Tuning a minibinder against a cupin domain

The target was a cupin domain-containing protein from Alphaproteobacteria. Its site lay mostly in loops, including a stretch near the end of the chain, with a few strand residues alongside.

Target sequence: MTRRNAALALGVLATTAFGPVLAGAQAKSPAVTVTTLFSGTETAAGQPITLPSGPVRLVVSEYVIPPGSVLPVHRHPYARYGYVQAGRLKITNVQTGLAKVFGPGDVIVEMINVWHSATPVGTATVRLLVFDQLPPGGVATELRH

Starting binder, a helical design of 77 residues: MSQEFSKEEKEKIVKQFEEFIKKLKENYEEAKKAGDKEMMERAKDPAESQEKEFKEFKEKGIVSSMALITMQEYLQQ

All structures and outcomes described here were computed, and no affinity was measured. Each trial made one swap in the running best and was compared with it.

The first trial was P46Q, in the binder's second helix, where proline packed against target V139. The prediction flagged an affinity gain, and the swap was kept. Glutamine lay against target E142 and hydrogen-bonded to the backbone of target L143. That bond probably helped, as may the removal of a proline from a helix.

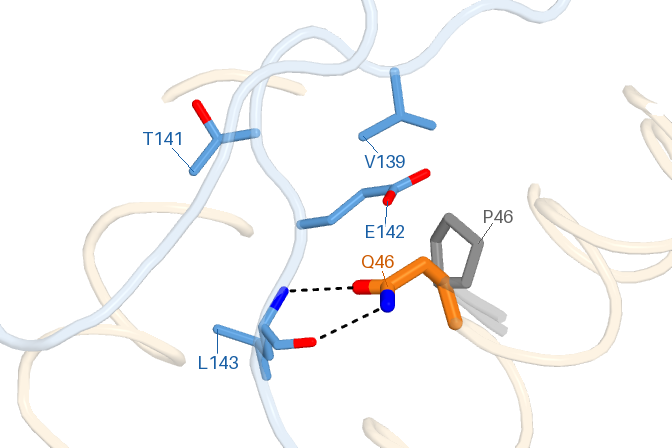
P46Q beside target V139, E142 and L143, with the old side chain gray, the new one orange and target residues blue. Throughout, dashed lines are the polar contacts of just the one model drawn; the discussion ignores those that don't recur across predictions.

Next came R42M, in the same helix. Arginine formed a salt bridge with target E142, hydrogen-bonded to N113 and touched P77, while lying near the like-charged R75. With R42M, the binder was predicted to grip far worse. Methionine reached target P77 and Y78 but made neither polar link, and binder Q46 lost its hold too. Those links apparently outweighed any repulsion from R75.

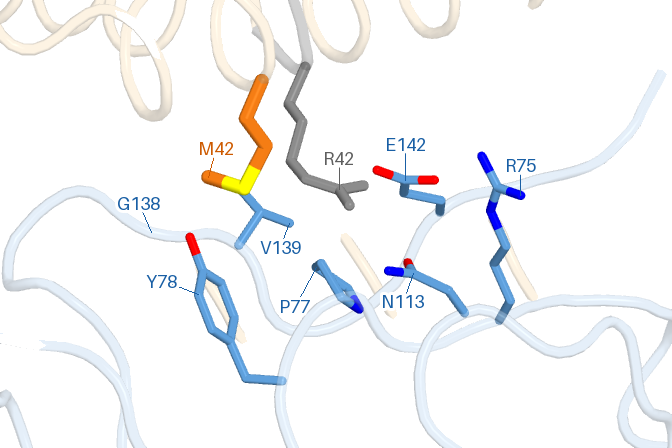
R42M with target R75, P77, Y78, N113 and E142.

M39N replaced a second-helix methionine resting on target G137 and G138. The computed takeaway was that binding deteriorated sharply. Asparagine only grazed target Y78, and was probably too short and polar to cover this loop.

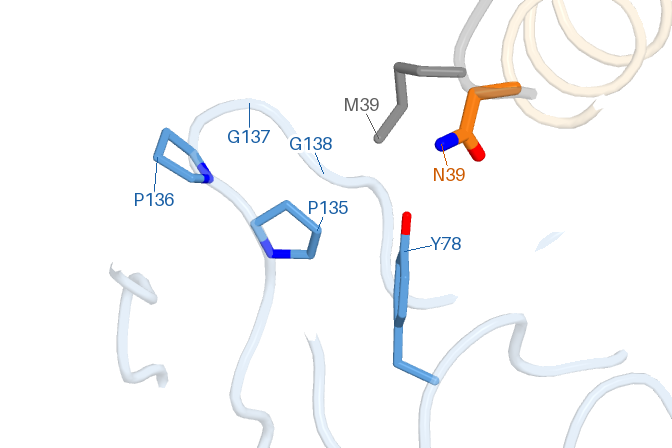
M39N with target Y78, G137 and G138.

S49V, farther along that helix, replaced a serine hydrogen-bonded to target H145. Predicted affinity rose relative to the running best, and the swap was carried forward. Valine packed against both L143 and H145 of the target, suggesting that a small nonpolar surface was worth more here than the hydrogen bond.

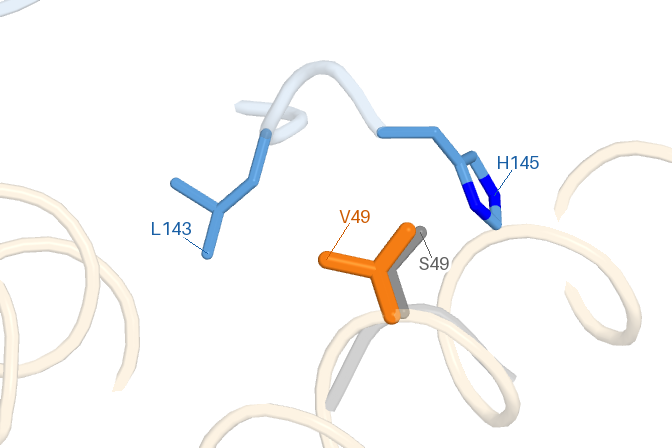
S49V with target L143 and H145.

Q46M replaced the glutamine that touched target E142 and bonded to the L143 backbone. It yielded a looser binder in the model. Methionine still met E142, but without an amide it lost the backbone bond, the likely cost. Binder D45 also lost its hydrogen bonds to target H145.

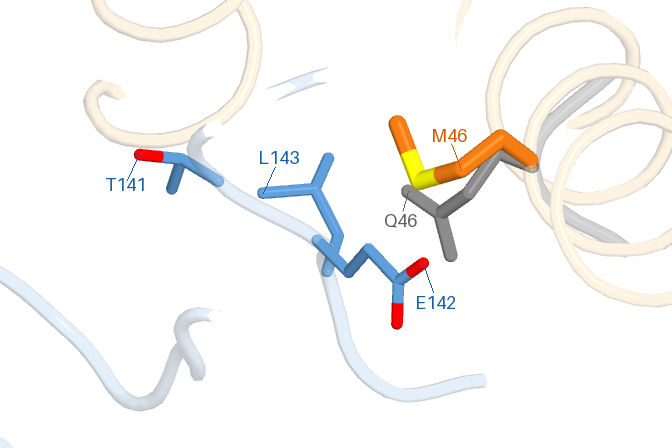
Q46M with target T141, E142 and L143.

In the third helix, I69M changed an isoleucine lying against target Y63. The prediction flagged an affinity loss. Methionine settled on target L71 instead, and binder T70 came away from target T141. The branched isoleucine may have seated this helix better.

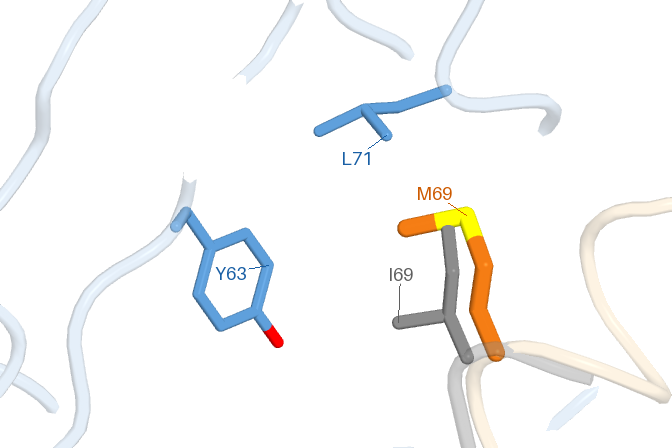
I69M with target Y63 and L71.

Q46L put leucine in place of the glutamine bonded to the target's L143 backbone. With it, the modelled grip was much worse. Leucine packed on target V139 and E142, but the backbone bond vanished, as did those from binder D45 to target H145. Nonpolar packing seemed a poor substitute for them.

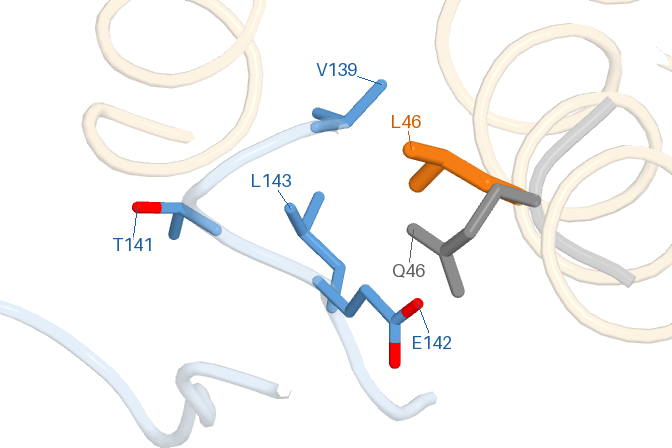
Q46L with target V139, E142 and L143.

Q50S shortened a second-helix glutamine that only brushed target L143. The takeaway was that predicted binding improved, and the swap joined the running best. Serine hardly touched L143 either, so its own contacts did not explain the gain. It may have made room, since binder T70 now packed against that leucine.

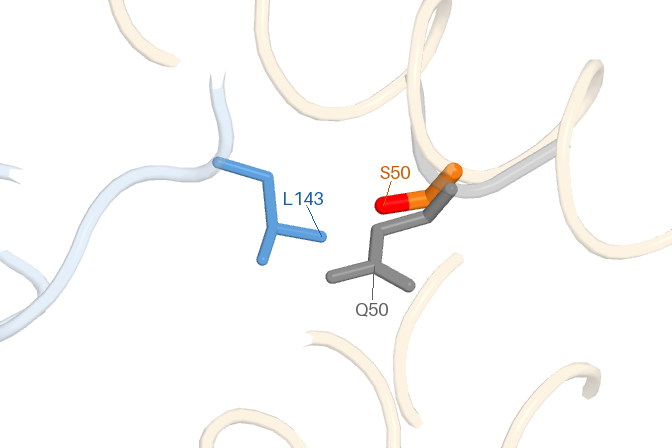
Q50S with target L143.

Q46N kept the amide that bonded to the target's L143 backbone but shortened its reach by a carbon. Computed affinity fell relative to the running best. Asparagine bonded to target E142 instead, and binder D45 let go of target H145. Length, as well as chemistry, appeared to matter.

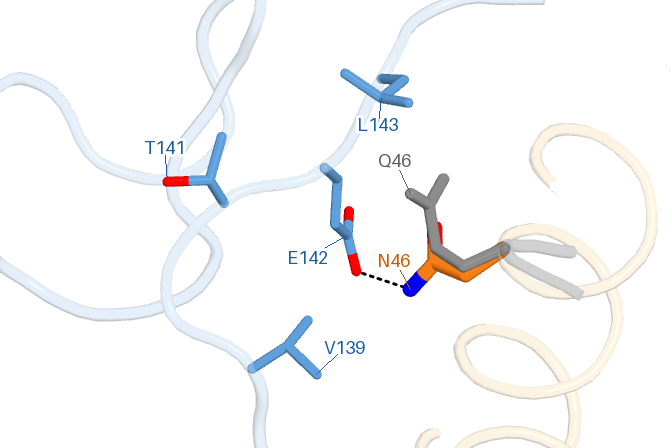
Q46N with target E142 and L143.

V49N replaced the valine lying against target L143 and H145. It yielded a far looser binder in the prediction. Asparagine retained H145 but left L143, and binder R42 lost its bond to target N113. A polar amide was probably a poor partner for the leucine.

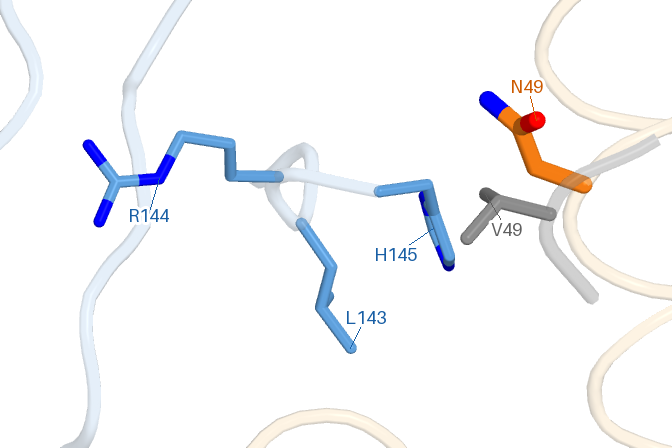
V49N with target L143 and H145.

D45F changed a second-helix aspartate that packed against target H145 and hydrogen-bonded to it. The model flagged an affinity loss. Phenylalanine lay on target E142 instead, and neighboring binder Q46 lost its bond to the L143 backbone. The ring seemingly could not replace a polar anchor on the target's last residue.

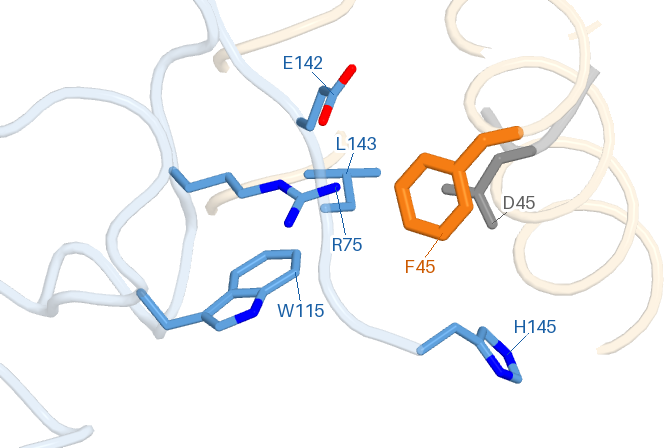
D45F with target E142, L143 and H145.

Q46M was then tried with S50 in place, again replacing the glutamine that touched target E142 and bonded to L143. With it, the binder was predicted to grip worse. Methionine now packed on both residues, but the added contact apparently did not make up for the missing backbone bond.

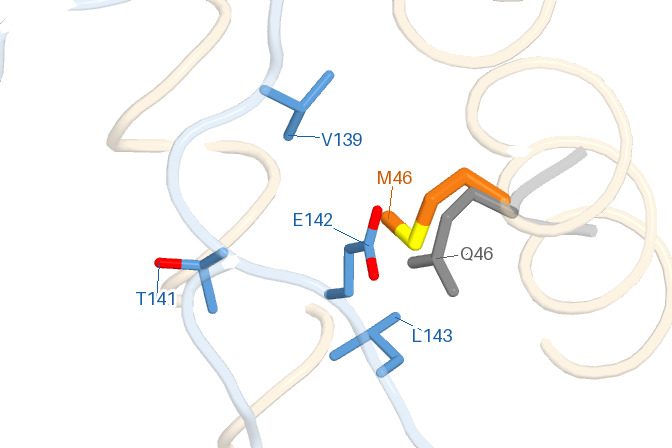
Q46M with target V139, E142 and L143.

I69R replaced an isoleucine that by now only skimmed target Y63, V70 and L71. The computed takeaway was a steep deterioration in binding. Arginine merely grazed L71, and binder D45 lost some of its hold on target H145. Such light contacts explained little, though a long, charged side chain may have been awkward beside these largely nonpolar residues.

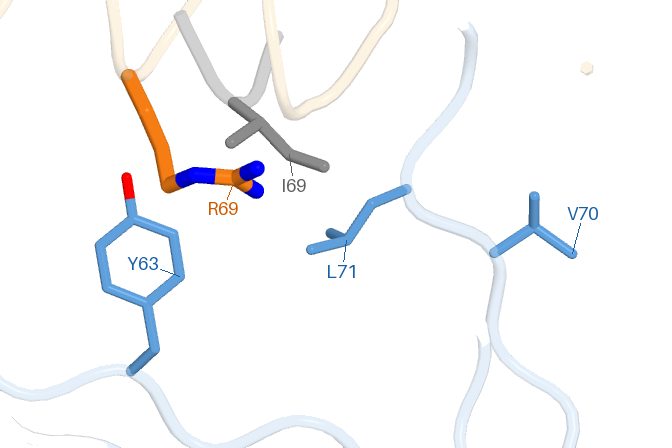
I69R with target Y63, V70 and L71.

Q46E exchanged the amide bonded to the target's L143 backbone for an acid of similar shape. Predicted affinity dropped far below that of the running best. Glutamate touched target V139, lost the backbone bond and sat near target E142. It probably suffered both from repulsion and from being unable to donate a hydrogen bond.

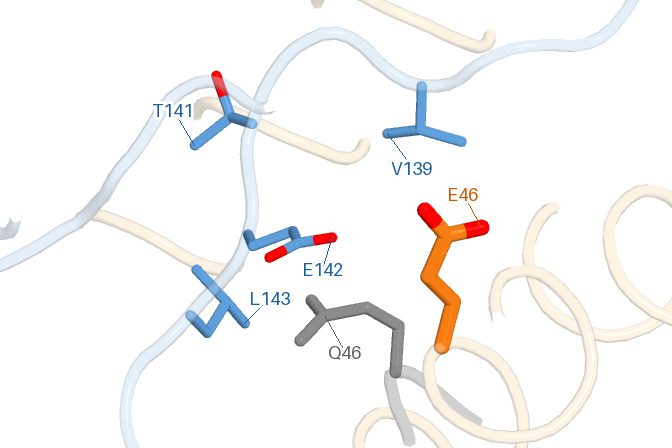
Q46E with target V139, E142 and L143.

E73V, in the third helix, removed a glutamate that hydrogen-bonded to target Y63 and T141 and formed a salt bridge with R80, close to the like-charged D132. It yielded a looser binder in the model. Valine scarcely reached target V59, suggesting that the polar network had been worth the nearby negative charge.

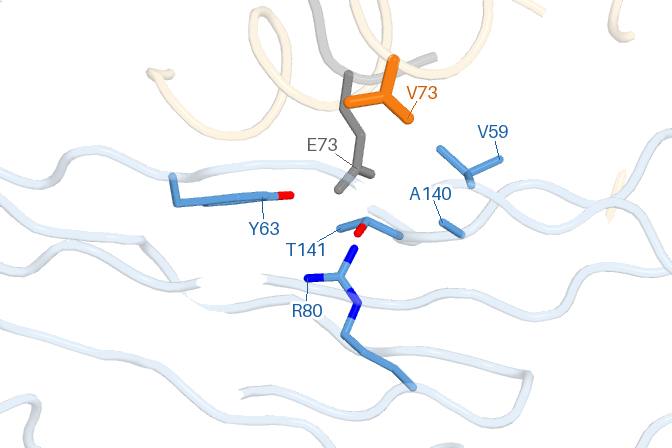
E73V with target V59, Y63, R80 and T141.

M39L changed the methionine that by then covered target P135, G137 and G138. The prediction flagged little change in affinity, and the running best stayed as it was. Leucine packed on P135 alone. Set beside the asparagine result, this suggested that nonpolar bulk mattered more than touching the glycines.

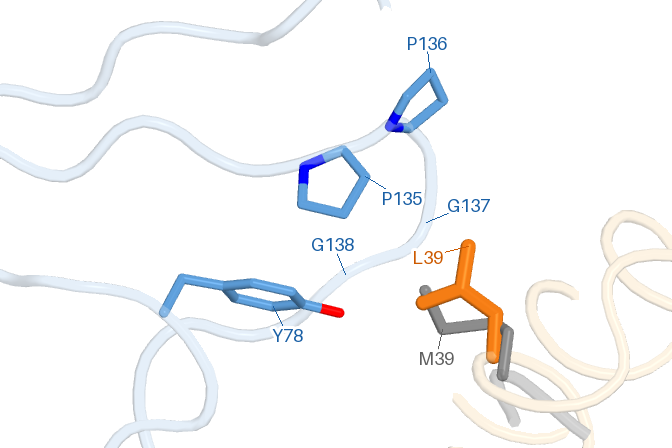
M39L with target P135, G137 and G138.

V49Y put an aromatic ring in place of the valine against target L143 and H145. With it, the predicted grip was far worse. Tyrosine touched the same residues, but binder D45 lost its hydrogen bonds to H145. The ring may have been too large, disturbing its neighbor's hold.

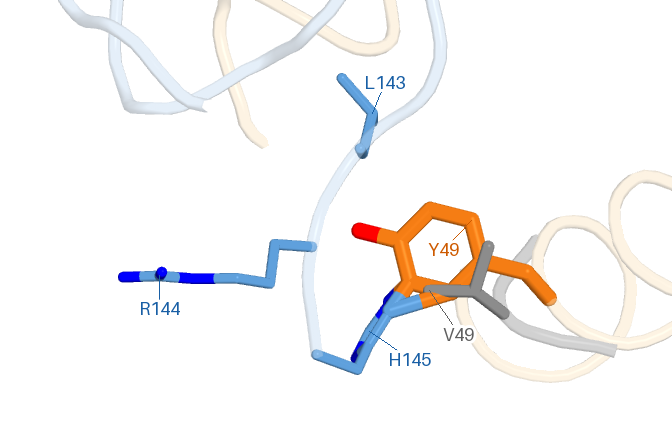
V49Y with target L143 and H145.

The best design overall carried P46Q, S49V and Q50S. It was predicted to bind far better than the starting design, with an interface modelled confidently.

Final sequence: MSQEFSKEEKEKIVKQFEEFIKKLKENYEEAKKAGDKEMMERAKDQAEVSEKEFKEFKEKGIVSSMALITMQEYLQQ

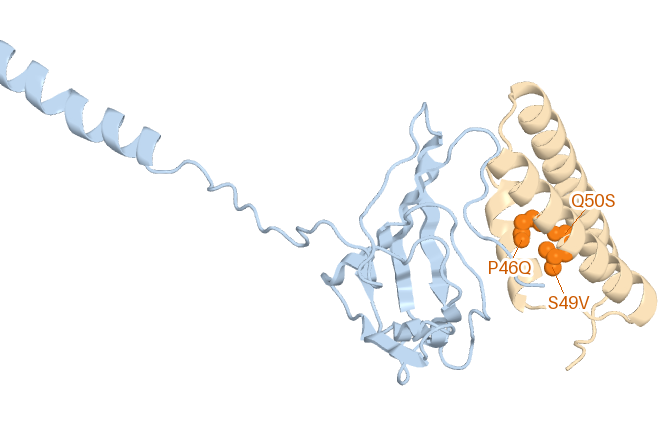
The final complex, with the target pale blue, the binder pale orange and the side chains that differ from the start as orange spheres.

The predictions favored a binder whose second helix held the target's terminal stretch through polar links and compact packing. That meant arginine at binder position 42 for target E142 and N113, aspartate at 45 for H145, and glutamine at 46 to reach the L143 backbone. Position 49 favored a small nonpolar valine against L143 and H145, position 50 a short serine, and position 39 methionine or leucine near P135. In the third helix, the predictions favored isoleucine at 69 and glutamate at 73, the latter for target Y63, R80 and T141. Binder N27, M66, T70 and Y74 also made contact but were never varied.

The changes to avoid, by these predictions, were nonpolar replacements at 42, 45, 46 and 73, a shorter amide or an acid at 46, asparagine at 39 or 49, a large ring at 49, and longer side chains at 69.